Designing a nanobody against a GntR family regulator

A glutamate projects from a helix of our target, a bacterial GntR family transcriptional regulator, and the starting nanobody meets it with a cluster of threonine hydroxyls. The structures and binding effects discussed here all come from computation, and none is an experimental result.

Target sequence: MAKQKKFMQIYEAMKEDILNGQIQYGEQITYEHDLVQLYQSSRATVRKALDLLALAGMIQKIHGTGSLVISQEVTEFPFSALVRFHEM

Starting nanobody: QVQLQESGGGLVQPGGSLRLSCAASGLSDNNYHMSWYRQAPGKERELVATTTPTGRTTQYADSVKGRFTISRDNAKNTVSLQMNSLKPEDTAVYYCNLAELRGGRLVQYWGQGTQVTVSS

A model of the two together, with the target as the first chain:
Amino acid sequence: MAKQKKFMQIYEAMKEDILNGQIQYGEQITYEHDLVQLYQSSRATVRKALDLLALAGMIQKIHGTGSLVISQEVTEFPFSALVRFHEM
Amino acid sequence: QVQLQESGGGLVQPGGSLRLSCAASGLSDNNYHMSWYRQAPGKERELVATTTPTGRTTQYADSVKGRFTISRDNAKNTVSLQMNSLKPEDTAVYYCNLAELRGGRLVQYWGQGTQVTVSS
């Protein structure tokens, strides 16, 4: 199996948290700074993971507030859209 | 009150193995990321391995990939770190960490640490 990029690993972990109810609808996700510290990753890497969650319809980024969970279900076929996005 | 107790540290020769364990008490649920961090003398604390509340998704520092395995047992409220092919650079105090990733802020709990020394 090919080595998974760090932003994808963060994305999968947070997606699991949302899908399984560890972070519920209407709750705010931990701030980017704290995620950078927690995963010992760059801000760009964390932001890319959050962008993927937003693309999947699971969170909404709100300037000055952070990211809110807006769906605890994956919007249909987000993997397909994600793959095409990264292949550009 | 959440309390964490690490065990399993010690002195081991290069190439050897150790298994660290962390028992958590005072938990009301399993809704915590569980991690191992380490800090060598004169260095900053670094993440070694982390796993999601279900244990299904894991991440490792590049320096330990393929050698260390994190696992958790939610029935026993424990997280473990199997460390194989140990090297002198793995020498550090290892800390158990629980983190809550909801509510916008990071809430963390830390153990007291257990010393791992890799030397001949």
């Amino acid at each position: 199996m090919a080595k998974q990029k760090k932003f994808m690993q963060i994305y999968e972990a947070m997606k699991e948290d949302i899908l399984n109810g560890q972070i519920q609808y209407g709750e705010q996700i931990t701030y980017e700074h704290d995620l950078v510290q927690l995963y010992q990753s760059s801000r760009a890497t964390v932001r890319k993971a959050l962008d993927l969650l937003a693309l999947a319809g699971m969170i909404q980024k709100i300037h000055g507030t952070g990211s809110l969970v807006i769906s605890q279900e994956v919007t249909e076929f987000p993997f397909s859209a994600l793959v095409r996005f990264h292949e550009m | 009150q959440v309390q964490l107790q690490e065990s399993g540290g010690g002195l081991v020769q290069p190439g050897g193995s150790l298994r660290l364990s962390c028992a958590a008490s005072g938990l009301s649920d399993n809704n915590y990321h569980m991690s191992w961090y380490r800090q060598a003398p004169g260095k900053e604390r670094e993440l070694v391995a982390t796993t999601t509340p279900t244990g299904r998704t894991t991440q490792y520092a590049d320096s330990v990939k393929g050698r260390f395995t994190i696992s958790r047992d939610n029935a026993k409220n424990t997280v473990s770190l199997q460390m194989n092919s140990l090297k002198p650079e793995d020498t550090a105090v290892y800390y158990c960490n629980l983190a809550e990733l909801r509510g916008g802020r990071l809430v963390q709990y830390w153990g007291q640490g257990t010393q791992v020394t890799v030397s001949s």

Numbering runs sequentially along each chain, with no antibody scheme. The glutamate is target E16, hydrogen-bonded by T52, T54 and T57 of the binder's CDR2. In CDR1, binder H33 bonds to target D17, and binder N31 rests against target Q22. CDR3 reaches a second target helix at D34 and L38, while CDR2 and the framework cover target Y39. Each trial modifies the running best, initially this starting design.

1. Here's my read on Q59T: probably a gain in predicted affinity. This CDR2 position lies against target Q9 and Y39 both before and after, so the contacts do not explain the gain. A shorter, branched side chain may fill the same space with less flexibility to lose. T59 is carried forward.

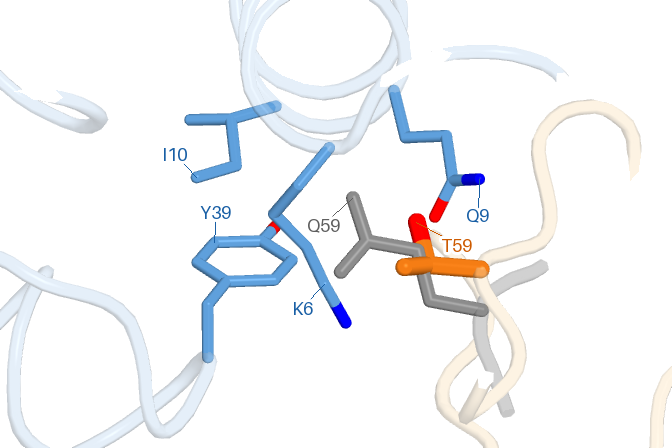
Q59T beside target Q9 and Y39, with the old side chain in gray, the new one in orange and target residues in blue. Here and below, any dashes link polar atoms that lie close in one sampled model; the discussion ignores those that don't recur across predictions.

2. In silico, the R56S, T57Y, L106T variant's affinity declines relative to the running best. In CDR2, S56 bonds to target E16 where the arginine bonded to N20. Y57 gives up the threonine's bonds to E16 and reaches target Q9, I10 and Y39. In CDR3, T106 adds hydrogen bonds to target T30 and D34. The pose shifts, pulling binder H33 off target D17, so the new contacts may come at the expense of better ones. Nothing is kept.

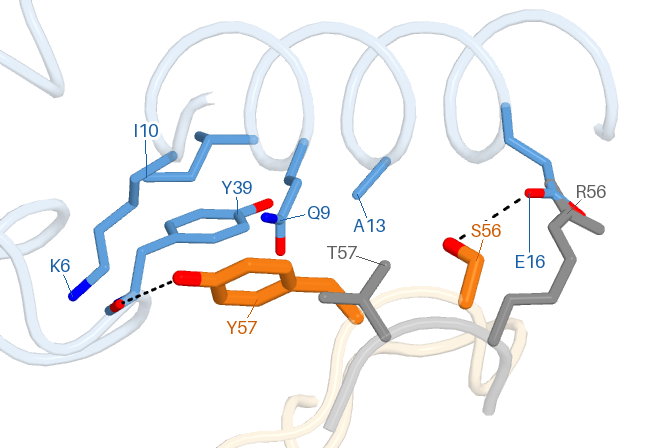
T57Y and R56S near target A13, E16 and Y39, with the old binder laid onto the new pose.

3. Next to the running best, the S35R, P53L, L101Y variant is predicted to bind much worse. Originally, S35 in CDR1 grazes target L38, P53 in CDR2 meets target Q22, and L101 in CDR3 lies against target T30 and L38. The variant cannot be placed reliably, so its contacts are unknown. Every new side chain is larger, making crowding plausible, but no single substitution can be blamed.

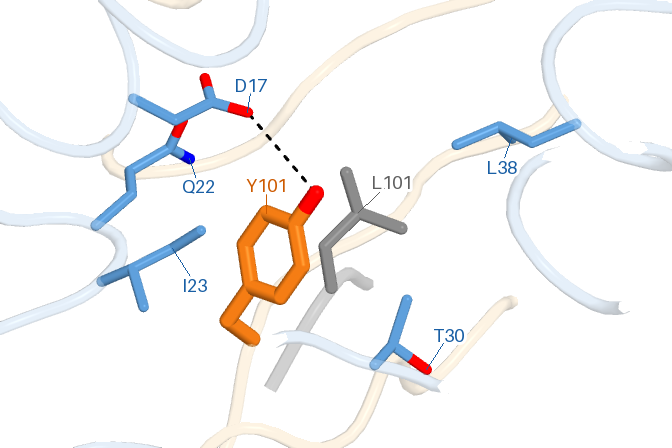
L101Y among target D17, Q22, I23, T30 and L38.

4. When you put T59N, L101I and R105L into the binder, predicted affinity falls. The substitutions replace the threonine against target Q9 and Y39, reshape the leucine against T30 and L38, and remove a CDR3 charge at the fringe of target Y31 and D34. The binding arrangement becomes uncertain, leaving the cause open. The running best stands.

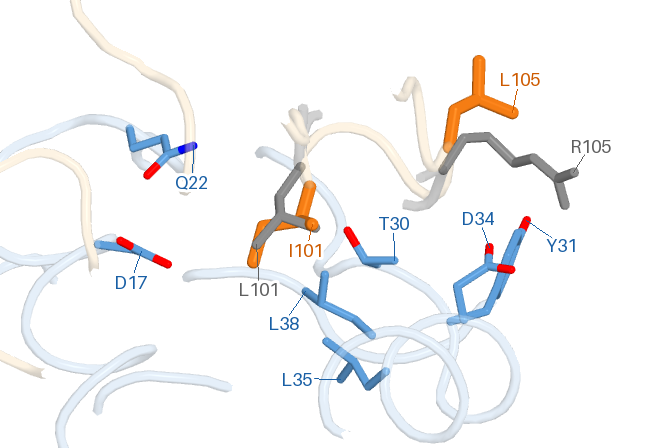
L101I and R105L near target T30, Y31, D34 and L38.

5. My read on T54E, G55L and T57A: probably a large loss in predicted affinity. Binder T54 and T57 both hydrogen-bond to target E16, and G55 sits at its edge. No dependable complex emerges, but the chemistry suggests a reason: the variant removes hydroxyls that suit a carboxylate and puts a like charge nearby. Leucine may also strain a turn built around glycine.

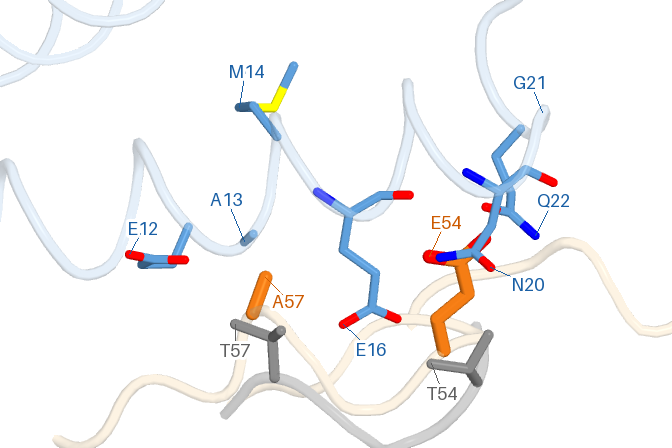
T57A and T54E near target E12, A13 and E16, with the variant laid onto the earlier design's pose.

6. In silico, affinity drops far below the running best with T54V, L101V and G103E. Valine resembles T54 in shape but cannot supply its hydrogen bond to target E16. The other substitutions shorten the leucine against target T30 and L38 and add charge where a CDR3 glycine skims target Q28. With no trustworthy structure, the lost hydroxyl is only one suspect.

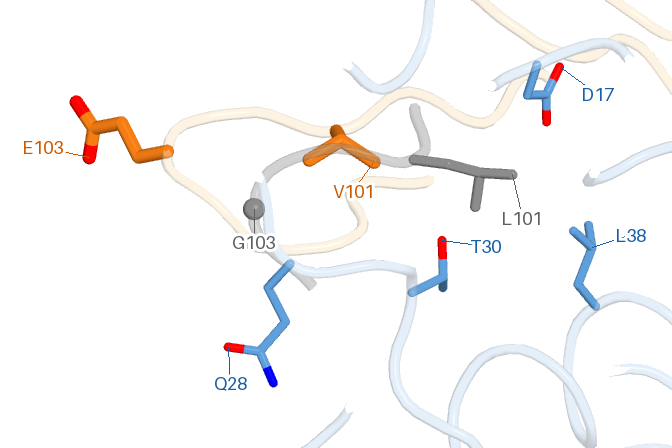
L101V and G103E near target Q28, T30 and L38, with the variant laid onto the earlier design's pose.

7. Next to the running best, the N31L variant is expected to bind worse. Asparagine and leucine both lie against target Q22, so the contacts offer no clear explanation. Trading an amide for a hydrocarbon beside this polar residue does not pay in the current background, and N31 stays.

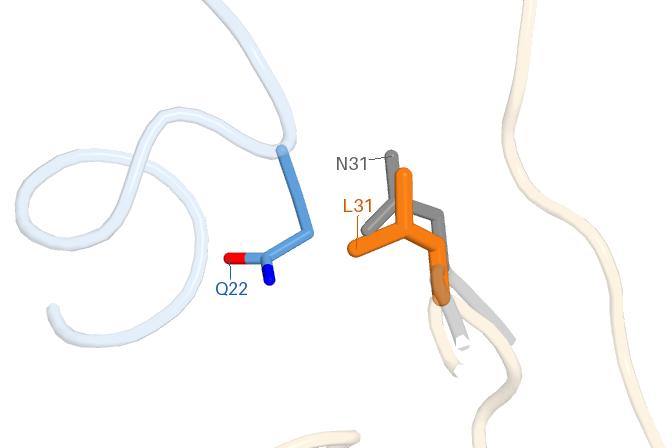
N31L beside target Q22.

8. When you put T54S into the binder, modelled affinity falls. Threonine hydrogen-bonds to target E16, and serine retains the hydroxyl needed to do so, yet the variant's placement is unreliable. Perhaps the methyl group helps steady this version of the loop. T54 stays.

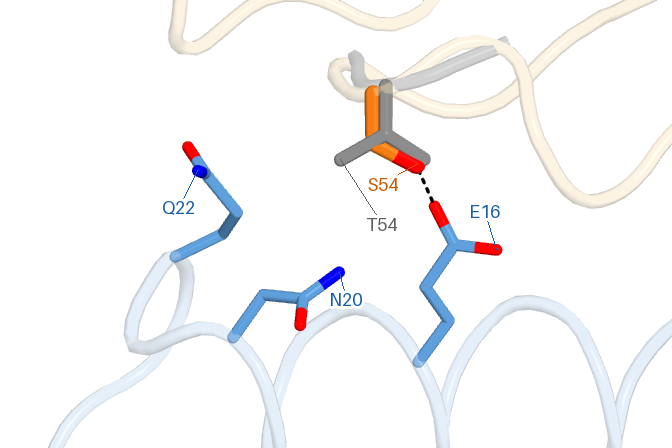
T54S near target E16, N20 and Q22.

9. Here's my read on L101Y, R105K and Q108M, all in CDR3: probably a gain in predicted affinity. Leucine lay against target T30 and L38, whereas Y101 reaches target Q22, I23 and Y31 and hydrogen-bonds to D17. Its ring offers a broad surface, and its hydroxyl suits a carboxylate. M108 settles against target Q37 and L38, where glutamine only brushed Q37. K105 stays peripheral, and binder G104 trades a backbone bond to target Q28 for one to T30.

All three are carried forward, with the credit undivided. Notice that L101Y also appeared in trial 3, so a group's result is no verdict on each member.

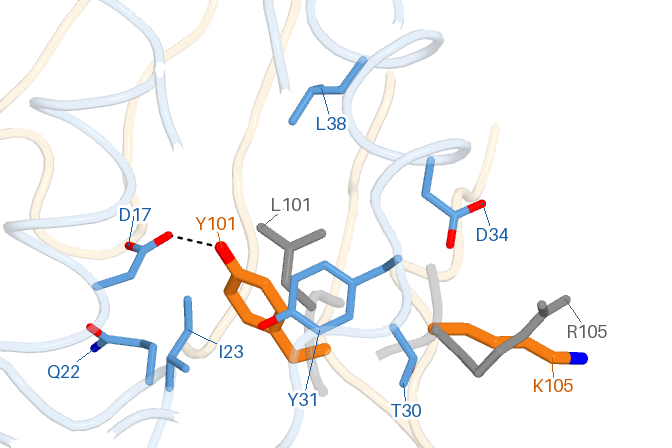
L101Y and R105K among target D17, Q22, I23, Y31 and D34.

10. In silico, the K105R variant's affinity improves over the running best. Lysine hardly reaches target Y31 and D34, while arginine lies against D34 and forms a salt bridge, likely helped by its longer reach and flat guanidinium group. Binder H33 loses some packing with target D17. R105 is kept, and this reversal suggests that the previous gain came from Y101, M108 or both.

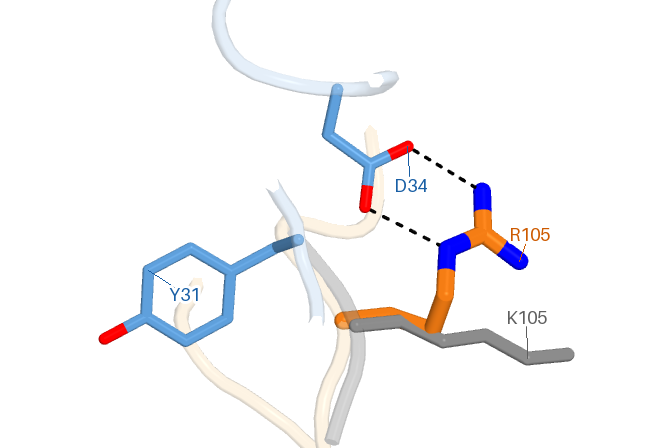
K105R beside target Y31 and D34.

11. Next to the running best, the N31L, T54S, M108Q variant is predicted to bind far worse. It alters the binder's contacts with target Q22 and E16 and removes the methionine against Q37 and L38. Losing that nonpolar surface could matter, but the complex is too uncertain to interpret, and the other two substitutions have each lowered predicted affinity before.

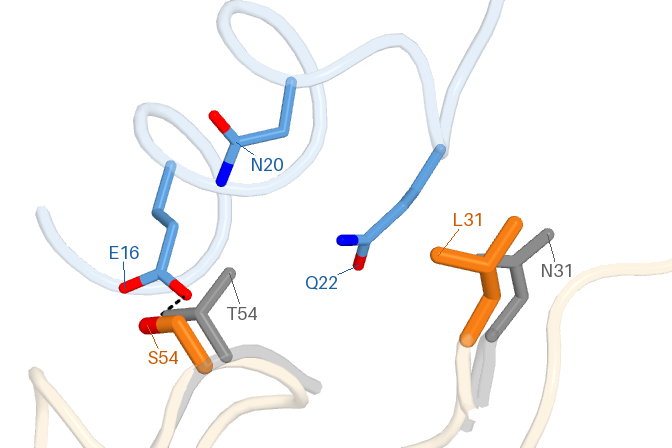
T54S and N31L near target E16, N20 and Q22.

12. When you put N31L alone into the current binder, predicted affinity holds about steady. Leucine makes only glancing contact with target Q22, where asparagine sat snugly. Binder H33 regains packing with target D17, while framework R45 and L47 lose backbone bonds to target Q40. These changes may offset each other. N31 stays, but the contrast with trial 7 shows that background matters.

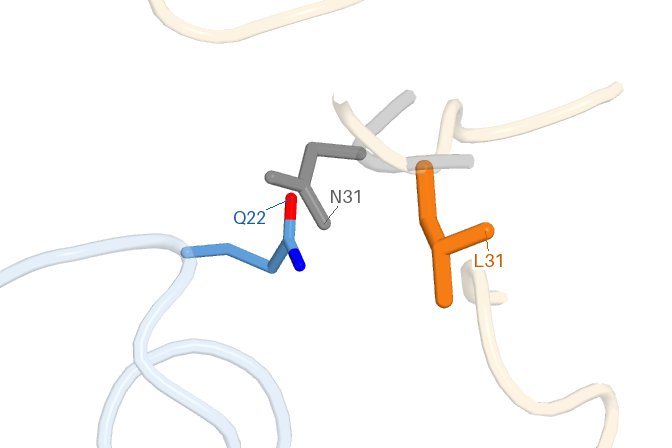
N31L next to target Q22.

13. My read on P53A: probably no real difference in predicted affinity. Alanine keeps the proline's contact with target Q22, and binder H33 again sits closer against target D17. The proline ring appears dispensable here, but with no clear gain the running best is unchanged.

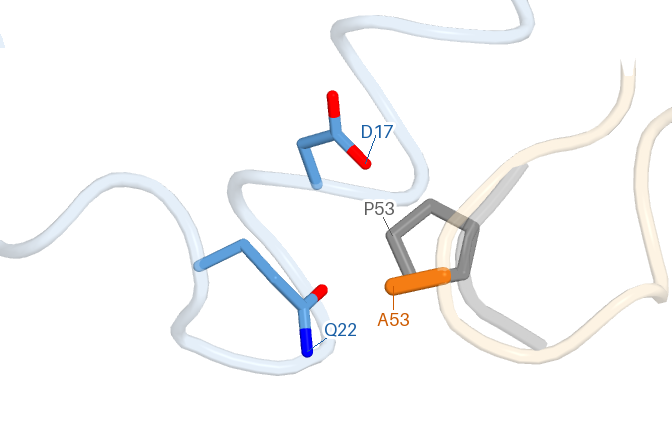
P53A near target D17 and Q22.

14. In silico, the R105T variant's affinity declines relative to the running best. Short, uncharged threonine scarcely reaches target Y31 and D34, and the salt bridge to D34 disappears. Together with trial 10, this suggests that the position benefits from both positive charge and reach. R105 stays.

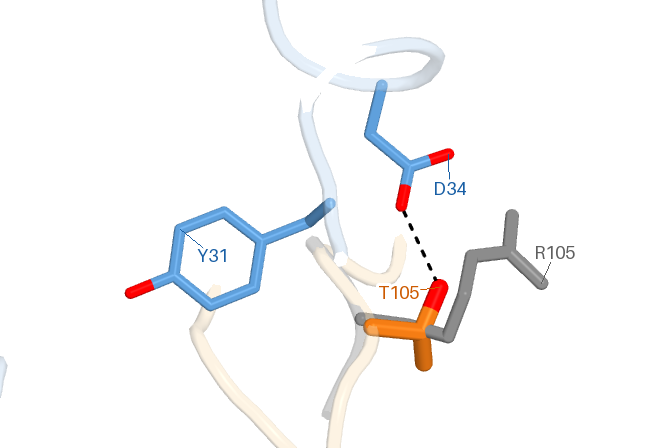
R105T beside target Y31 and D34.

15. Next to the running best, the Y101F, G104S, R105K variant is expected to bind much worse. Without the hydroxyl, F101 loses the bond to target D17, leaves Q22, I23 and Y31, and lies against L38 instead. S104 lacks the glycine's backbone bond to target T30, and K105 loses the salt bridge to D34. Binder Y37 and L106 also give up contacts. CDR3 seems to loosen as a whole, though only lysine versus arginine has been compared separately.

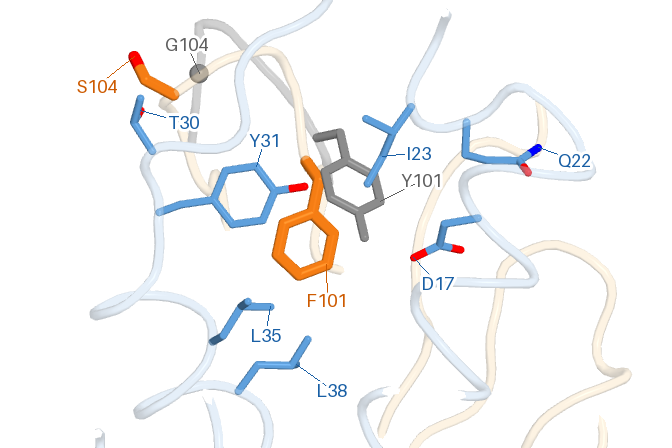
Y101F and G104S among target D17, Q22, I23, T30, Y31 and L38.

16. When you put N31L, P53A and T54S into the binder together, predicted affinity rises. L31 keeps the contact with target Q22 and adds a backbone bond to it. A53 leaves Q22 and bonds through its backbone to target E16, which S54 now engages with both backbone and side chain. Binder T57 loses its side-chain bond to E16, while H33 regains packing with target D17.

None of these substitutions helped alone. Proline has no backbone NH, so a reasonable inference is that alanine supplies a new donor and, with serine beside it, lets the loop close around the carboxylate. All three are carried forward.

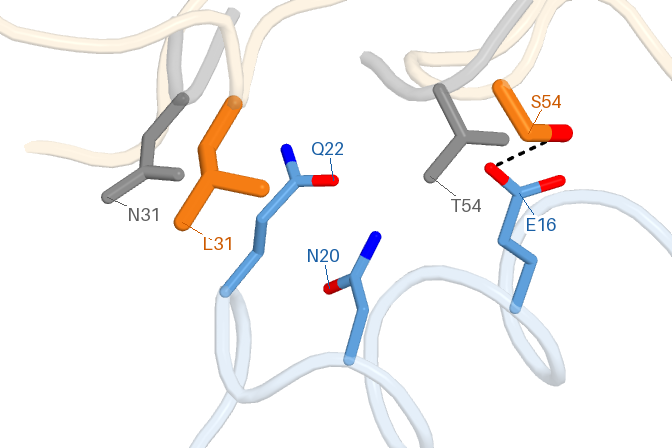
T54S and N31L beside target E16, N20 and Q22.

17. Here's my read on L31Y, Y101K and L106P: probably a large loss in predicted affinity. The variant adds bulk beside target Q22, removes the ring that spans target D17, I23 and Y31, and replaces the leucine against D34 and L35. Proline also cannot donate a backbone hydrogen bond, which may break the link from binder position 106 to target D34. No reliable structure is available to separate these possibilities, and nothing is kept.

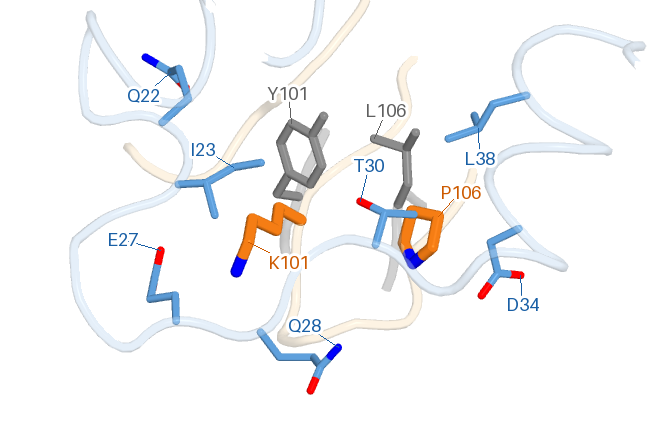
Y101K and L106P near target Q22, I23, T30, D34 and L38.

The best design overall comes from trial 16. It carries N31L, P53A, T54S, Q59T, L101Y and Q108M, has a confidently modelled interface, and is predicted to bind far better than the start.

Final sequence: QVQLQESGGGLVQPGGSLRLSCAASGLSDNLYHMSWYRQAPGKERELVATTTASGRTTTYADSVKGRFTISRDNAKNTVSLQMNSLKPEDTAVYYCNLAEYRGGRLVMYWGQGTQVTVSS

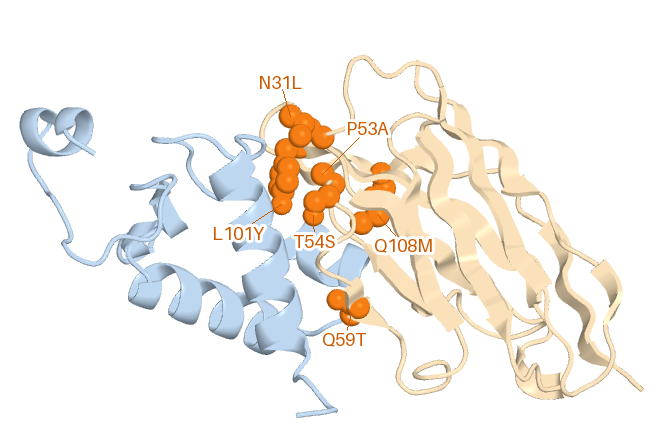
The final complex, with the target in pale blue, the binder in pale orange and side chains that differ from the start as orange spheres.

The predictions favor a binder that gives each of the site's main acidic residues a suitable partner. Target E16 takes small hydroxyl side chains and backbone donors from binder T52, A53 and S54. Target D17 takes binder H33 and the hydroxyl of Y101, whose ring also covers target Q22, I23 and Y31. Target D34 takes the backbone of binder L106 and the side chain of R105, where arginine is preferred to lysine or threonine.

Around these, the models favor compact T59 against target Q9 and Y39, nonpolar M108 against target Q37 and L38, and glycine at binder position 104 beside target T30. The evidence for the last two comes only from grouped substitutions. Likewise, binder L31, A53 and S54 are favored as a set, with no gain seen from any of them alone.

The predictions argue against giving up the salt bridge to target D34. More tentatively, they discourage acidic, bulky or purely nonpolar replacements for the hydroxyls around target E16, loss of the ring or hydroxyl of binder Y101, and proline at binder position 106.